Fitting an antibody to a methionine-rich site on cytochrome c

The site on this cytochrome c, from an Acidobacteriota bacterium, mixes flexible, greasy methionines with charged lysines and exposed loop backbone. A binder has to cover the nonpolar surface without leaving polar groups cut off from both water and partners. The structures and binding effects described here are computed predictions, not experimental results.

Target sequence: MKRFAKASEFVFLTFLLATGWAGLSASSAQAKEPASTVFDAKCAMCHAKDGSGNTPMGKNMKVPDFRSKAVQSKSNADLATIIEKGKGMMPQYGSQFSKEEINDMVAYIRKLGAKK

Starting antibody Fv: VH: EVQLQESGPSLVKPSQTLSLTCSVTGDSITNDYWSWIRKFPGNKLEYMGYIFFNGSTRYHPSLKSRISITRDTSKNQHYLQLSSVTTEDTATYYCANGLLDYWGEGTLVTVSA VL: DIVLTQSPATLSVTPGDSVSLSCRASQSVEDKLHWYQQKSHESPRLLIKYASELQSGIPSRFSGSGSGTDFTLSINSVETEDFGMYFCQQNYEFPFTFGGGTKLEIK

Predicted structure:
């Protein structure tokens, strides 16, 4: 129904390990999705699936290629801050992603930037 | 070609909510950012905020308590609401895309008793 | 907020003159500075994007230069259709901001 990374219904699950009850659990629907899936859904419209920025929107906004010095010379902390707080036309993602998810995305961006 | 058209009342009383619609043709509103800008008497332009393709919004800090930008993807429209208006909100209101290369015709809204 | 200061506020010229309009940013906006024309009773029209890129359909007498904090819009041989307001705009940092404008008018 509603999908939020949070707790309430969830709680019942863990006790029941001790447990096993079907009051249904709430919660966090599932383990965090792979970075590639999240990137393709939320980032690739501008950055392209390969991180090149070769999309109509990416070209219009002059989104840098992840292989570029402009991207790869930034620290992991700087990239994480850009994802969390946004920059210019890039929206903020801090309310959608946990710190761990942002760090996983930074690692994925490094991986895309190392290719071809 | 993308085309935008604003619609809504031209006269609003102080303390009421200003409500405007932007109708978009020639592209889906899920393919871009959609912006609201206003031009005050005296030719001052203010970027009010946007709605992103995933529905999230960003608002000028000075308007944050009074502004709402929403959309209806089935009608290909996005909307501006500005609550608790005063005469200082009298302006021509424009909708535009994210890069501001497509603009609506603009609609003058006068706030007066 | 990044303040964009345009000068002069008004520029009176004769058709055929060449002119330069200035936009100064209170901090670097890199190349994320864009120029618009607005004639009476019309919507703004994008002329120059990213400091120096001429928008499709805009006459080549318009050009832009600068980066960082100092930007210039140039019009070579002003035509009668060019009179109106000119605004610079930055989208480097939210909130996005416009300059106060330069009015280009007939002498």
């Amino acid at each position: 129904m509603k999908r939020f990374a949070k707790a309430s219904e969830f709680v019942f699950l863990t006790f029941l390990l001790a447990t096993g009850w079907a009051g249904l659990s709430a919660s966090s629907a599932q383990a965090k999705e792979p970075a590639s899936t999240v990137f393709d859904a939320k980032c690739a419209m501008c950055h392209a699936k390969d991180g090149s920025g070769n999309t109509p929107m990416g070209k219009n906004m002059k989104v840098p290629d992840f292989r570029s010095k402009a991207v790869q010379s930034k620290s992991n902390a700087d990239l994480a801050t850009i994802i969390e707080k946004g920059k210019g036309m890039m929206p903020q993602y801090g309310s959608q992603f946990s710190k761990e998810e942002i760090n996983d995305m930074v690692a994925y961006i490094r991986k895309l930037g190392a290719k071809k | 070609e993308v085309q935008l058209q604003e619609s809504g009342p031209s006269l609003v009383k102080p303390s009421q909510t200003l409500s405007l619609t932007c109708s978009v043709t020639g592209d889906s509103i899920t393919n871009d950012y959609w912006s609201w800008i206003r031009k005050f008497p005296g030719n001052k332009l203010e970027y009010m905020g946007y709605i992103f393709f995933n529905g999230s919004t960003r608002y000028h800090p000075s308007l944050k308590s009074r502004i709402s930008i929403t959309r209806d993807t089935s009608k290909n429209q996005h909307y501006l609401q500005l609550s608790s208006v005063t005469t200082e909100d009298t302006a021509t209101y424009y909708c535009a895309n994210g890069l501001l290369d497509y603009w609506g015709e603009g609609t003058l809204v006068t706030v007066s008793a | 907020d990044i303040v964009l200061t345009q000068s002069p506020a008004t520029l009176s010229v004769t058709p055929g003159d060449s002119v330069s309009l200035s936009c100064r940013a209170s901090q670097s906006v890199e190349d994320k500075l864009h120029w618009y024309q607005q004639k009476s009773h019309e919507s703004p029209r994008l002329l120059i994007k990213y400091a120096s890129e001429l928008q499709s359909g805009i006459p080549s007498r318009f050009s832009g230069s600068g980066s960082g904090t100092d930007f210039t819009l140039s019009i070579n041989s002003v035509e009668t259709e060019d009179f109106g307001m000119y605004f610079c705009q930055q989208n480097y940092e939210f909130p996005f901001t416009f300059g106060g404008g330069t009015k280009l008018e007939i002498k």

Antibody residues are marked HC (heavy chain) or LC (light chain), and unmarked residues belong to the target. Numbering is sequential along each chain. Each design is compared with the working design, the best so far.

Design 1 combines HC Y33D, HC F53Y, HC G98S and HC L99M, and predicted affinity is about unchanged. HC D33 gives up the tyrosine's packing on M61 and M89 and its hydrogen bond to the M89 backbone. In a shifted pose, HC Y53 bonds to the K42 backbone and HC M99 reaches M89, so gains may offset losses. The starting antibody remains the working design.

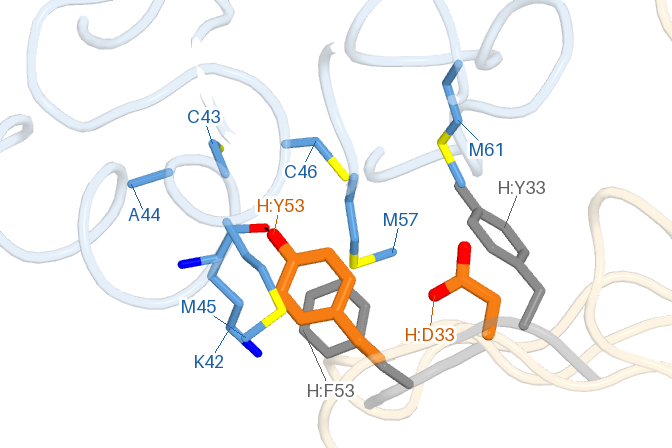
HC F53Y and HC Y33D with target K42, M45, M57 and M61, showing old side chains in gray, new ones in orange and target residues in blue. Each close-up shows one of several predicted models, with close polar atoms joined by dashes; the text follows the consensus of the predictions, so the two can differ.

Design 2 pairs HC Y33F with LC Y50H and is predicted to bind worse. Both new rings keep their packing, but the tyrosines' hydrogen bonds to the backbones of M89 and N60, respectively, disappear. A new salt bridge from LC D31 to K62 apparently does not compensate, though neither substitution can be blamed alone.

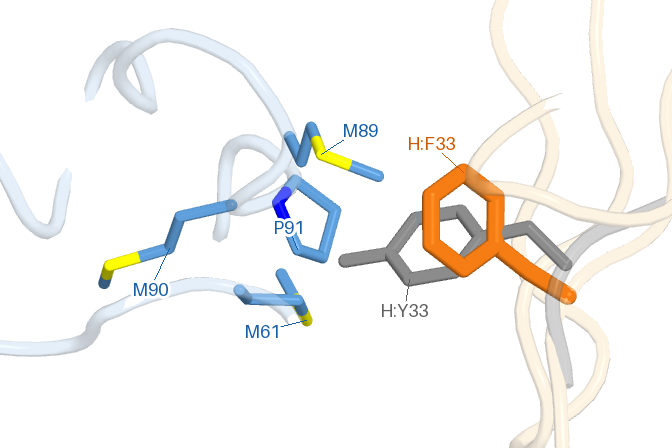
HC Y33F with target M61, M89, M90 and P91.

Design 3 makes HC F53W, HC G98K, LC Y50E and LC Y92L, for a large predicted loss. The antibody cannot be placed reliably, so there are no new contacts to interpret. The replaced aromatic rings lie against M45, K62 and K87 in the working design, and a lysine may be hard to fit where HC G98 grazes M89.

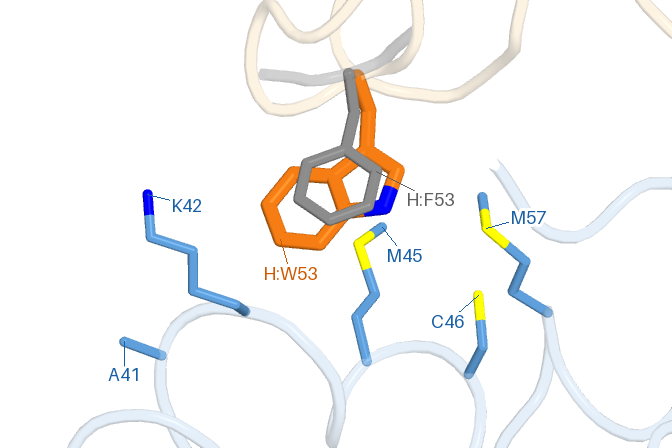
HC F53W with target K42, M45, C46 and M57.

With LC N91D and LC Y92R, design 4 has much lower predicted affinity. Its binding geometry is uncertain, leaving only the old contacts as clues. LC N91 rests against M89, where a charge could be costly to bury, and LC Y92 against K87, which might repel an arginine.

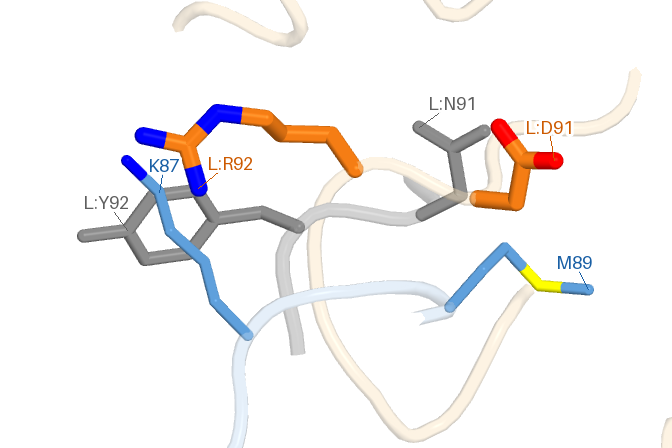
LC N91D and LC Y92R with target K87 and M89.

Design 5 carries HC L99N and LC E53R and is predicted to bind far worse. No dependable pose emerges. In the working design, HC L99 covers N60 and M61, while LC E53 forms a salt bridge with K62. Making the first polar and reversing the charge of the second could each be harmful.

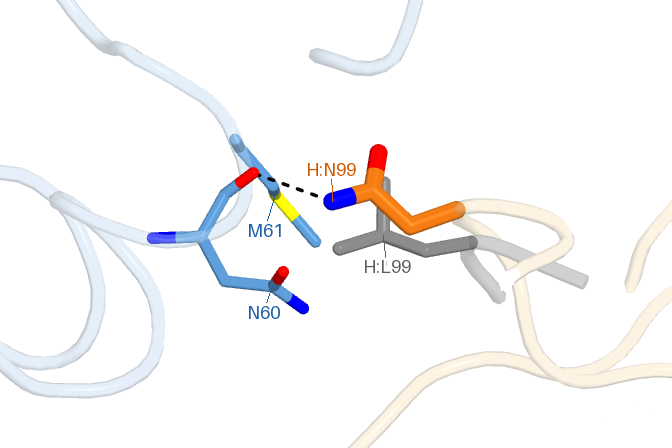
HC L99N with target N60 and M61.

Design 6 introduces HC N31S, HC S56T, LC K32R and LC F94W, giving a predicted gain. The pose shifts, and previously idle positions engage. HC T56, with its added methyl group, packs against P91 and hydrogen-bonds to Q96, while LC R32 bonds to the backbone of M61 and K62. The unchanged HC Y50 now reaches P91 and the M89 backbone.

HC S31 stays peripheral and LC W94 makes no lasting contact, so the threonine and arginine are the likelier contributors. All four substitutions enter the working design.

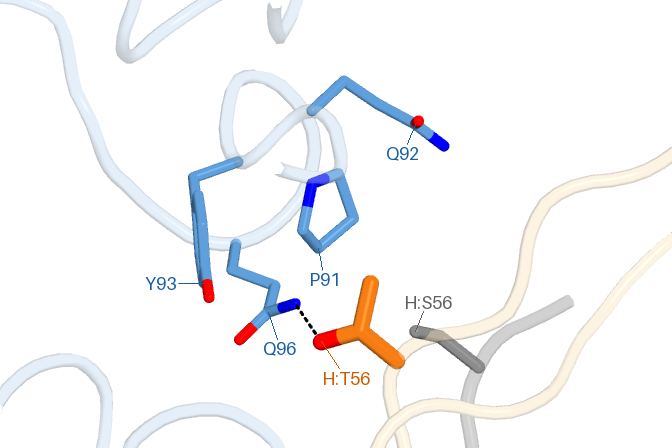
HC S56T with target P91, Q92, Y93 and Q96.

In design 7, HC T56S and LC N91D bring a large predicted loss. The serine loses the Q96 bond and only brushes P91, while the aspartate loosens contact with M89. HC Y50 also loses its bond to the M89 backbone. Both designs containing LC N91D fare badly, which suggests, without isolating it, that charge is unwelcome beside this methionine.

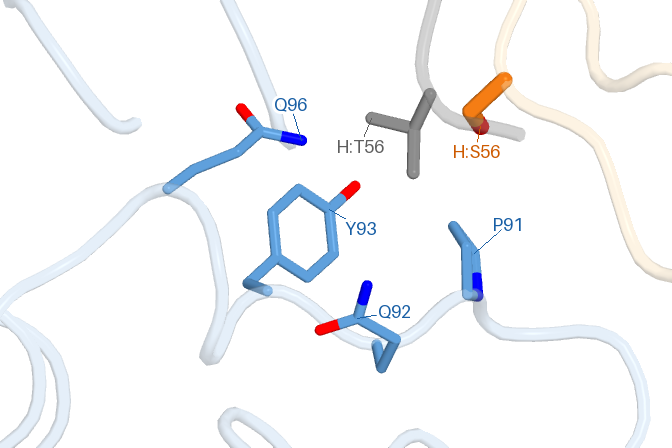
HC T56S with target P91, Q92, Y93 and Q96.

Design 8 uses LC Y50M and LC Y92D, and predicted affinity is much lower. LC Y50 bonds to the N60 backbone and lies against M61 and K62, and methionine sustains none of this. LC D92 keeps the bond to G88, which runs between backbones and needs no particular side chain. The clearer damage is therefore at LC position 50.

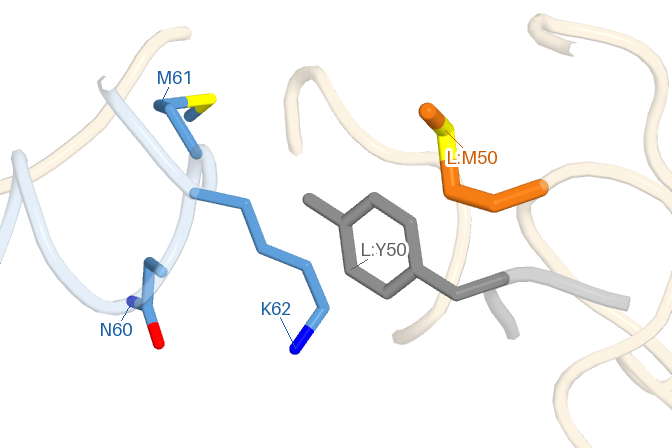
LC Y50M with target N60, M61 and K62.

Design 9, with HC Y33F and HC N54D, is predicted to bind better. HC D54 exchanges the asparagine's hydrogen bond to the K42 backbone for packing and a salt bridge with that lysine, while still bonding to Y93. HC F33 retains only its packing on M89. The new charge pair plausibly outweighs the missing hydroxyl, and both substitutions are carried forward.

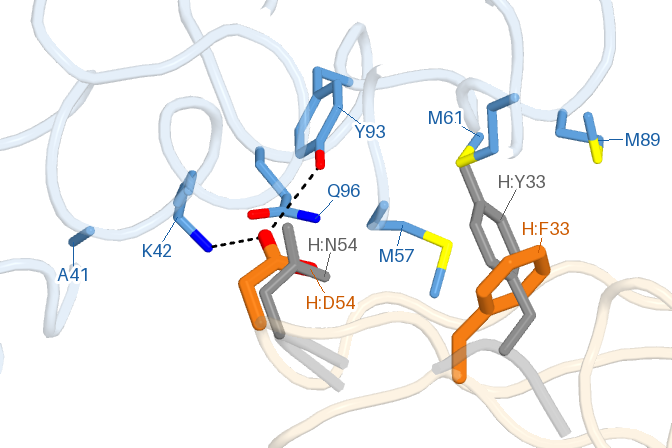
HC Y33F and HC N54D with target K42, M61, M89 and Y93.

Design 10 combines HC Y50F, LC D31W, LC N91G and LC Y92A, and the result is a large predicted loss. Lacking a hydroxyl, HC F50 touches M89 but cannot bond to its backbone. LC G91 has no side chain to lay against that methionine, and LC W31 and LC A92 remain marginal. A poorer hold around M89 is a reasonable explanation.

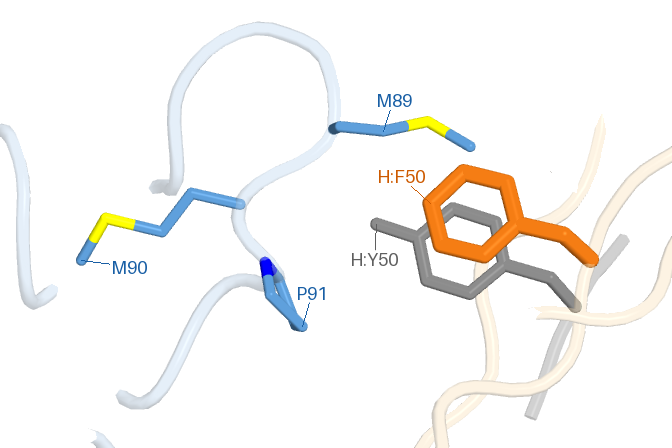
HC Y50F with target M89, M90 and P91.

HC T30I, HC F53W, HC R58L and LC R32K give design 11 far lower predicted affinity. HC R58 hydrogen-bonds to Q92 and the backbone of G88 and M90, whereas leucine merely leans on Q92. LC K32 keeps its charge but loses the backbone bonds to M61 and K62, suggesting that arginine's broad hydrogen-bonding head matters here. HC W53 also trades C46 and M57 for K42, while HC I30 stays at the edge.

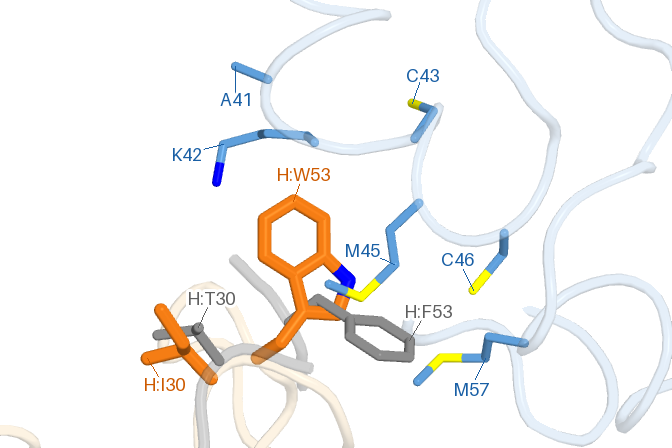
HC F53W and HC T30I with target K42, M45, C46 and M57.

Design 12 makes HC D32N and LC F96A, and predicted affinity is higher. The direct contacts do not explain this: HC N32 only skims M57, as the aspartate does, and LC A96 gives up packing on G88 and M89. However, HC Y47 and HC Y50 now pack against M89, and HC F33 regains M61. Removing the ring may let its neighbours settle closer. Both substitutions join the working design.

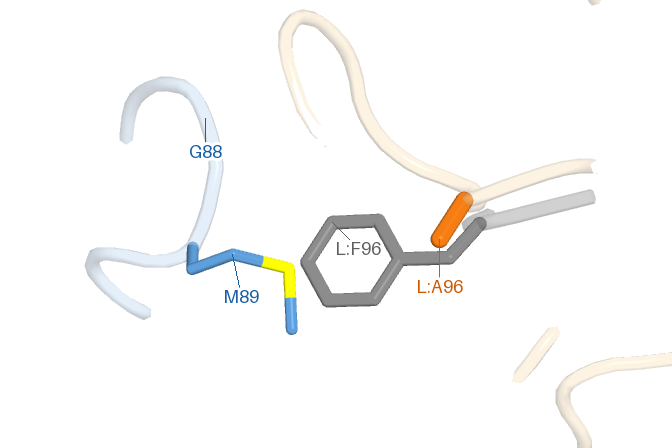
LC F96A with target G88 and M89.

Design 13 carries HC S31F, HC F33Y, HC F53Y and LC E93D and is predicted to bind worse. The tyrosines add backbone bonds to M89 and K42, HC F31 reaches M45, and LC D93 stays marginal. Yet HC Y53 loses C46, HC F52 loses M61, HC T57 loses Q92 and HC R58 loses P91. The added hydrogen bonds may come at the expense of the surrounding fit.

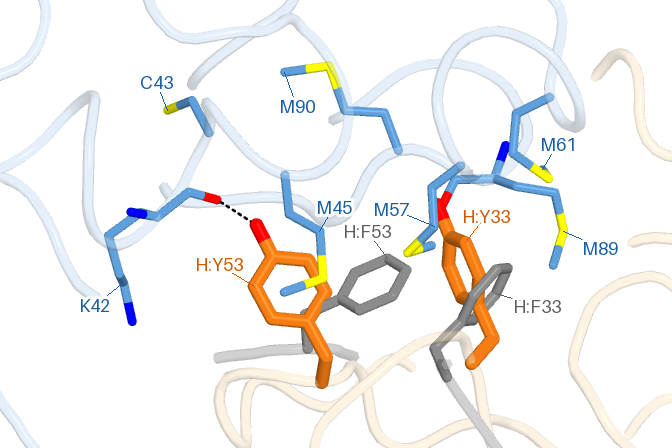
HC F53Y and HC F33Y with target K42, M45, M57, M61 and M89.

Design 14 introduces HC Y50Q, HC F53W, HC T56N and HC R58H, with a predicted loss. In a shifted pose, HC Q50 hardly reaches M89, and HC N56 keeps the Q96 bond but leaves P91. HC H58 stays on P91 without any of the arginine's hydrogen bonds. Broader packing by HC W53 seems not to repay the looser hold on this target loop.

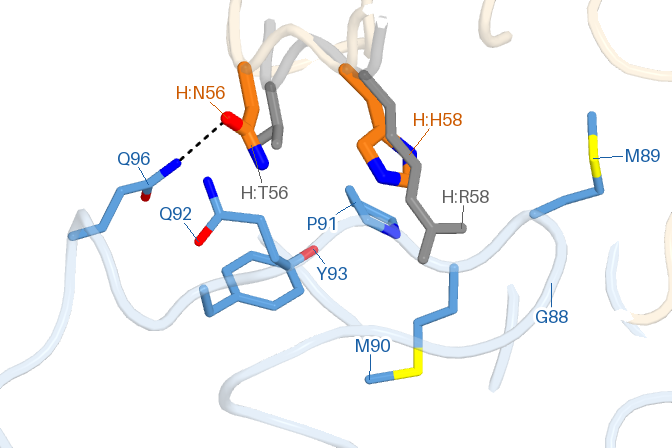
HC R58H and HC T56N with target G88, M90, P91, Q92 and Q96.

With HC T56Y and LC Y50D, design 15 has lower predicted affinity. HC Y56 stays against P91 but bonds to the Q92 backbone instead of Q96. LC D50 swaps the N60 backbone bond for a salt bridge with K62. These exchanges look reasonable locally, but HC F33 and HC F52 both lose M61, which may account for the result.

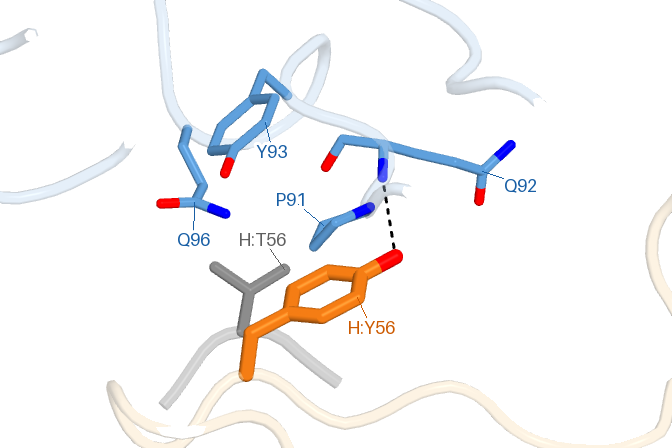
HC T56Y with target P91, Q92, Y93 and Q96.

The best overall is design 12, predicted to bind far better than the starting antibody, with a confidently modelled interface. It carries HC N31S, HC D32N, HC Y33F, HC N54D, HC S56T, LC K32R, LC F94W and LC F96A.

Its sequence: VH: EVQLQESGPSLVKPSQTLSLTCSVTGDSITSNFWSWIRKFPGNKLEYMGYIFFDGTTRYHPSLKSRISITRDTSKNQHYLQLSSVTTEDTATYYCANGLLDYWGEGTLVTVSA VL: DIVLTQSPATLSVTPGDSVSLSCRASQSVEDRLHWYQQKSHESPRLLIKYASELQSGIPSRFSGSGSGTDFTLSINSVETEDFGMYFCQQNYEWPATFGGGTKLEIK

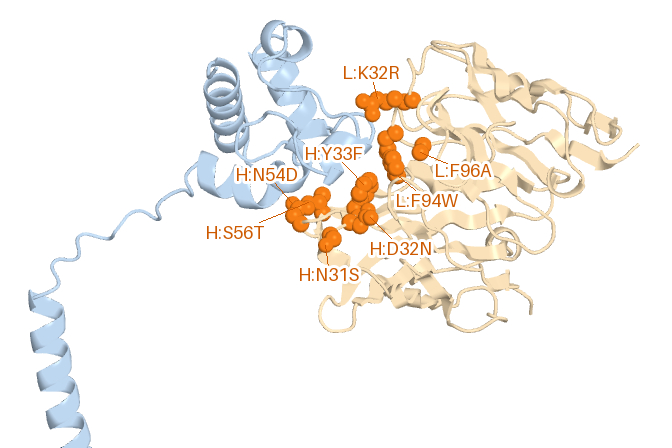
The whole final complex, with the target in pale blue, the binder in pale orange and side chains that differ from the start as orange spheres.

The predictions favor uncharged, largely aromatic cover for the target's methionines. HC F53 lies over M45, C46 and M57, while HC F33, HC F52 and HC L99 cover M61. M89 is enclosed by HC F33, HC Y47, HC Y50, LC N91 and LC W94, an arrangement that appears to suit a small residue at LC position 96.

Around that core, they favor side chains that can bond to exposed backbone: arginine at HC 58 and LC 32, and tyrosine at position 50 of both chains. Threonine at HC 56 serves both P91 and Q96, and the acidic HC D54 and LC E53 pair with K42 and K62, respectively.

Because the substitutions come in groups, individual preferences remain inferences. With that caution, the predictions argue against aspartate or glycine at LC 91, tryptophan at HC 53, replacing the backbone-binding arginines or tyrosines, and adding a polar contact at the cost of the packing around it.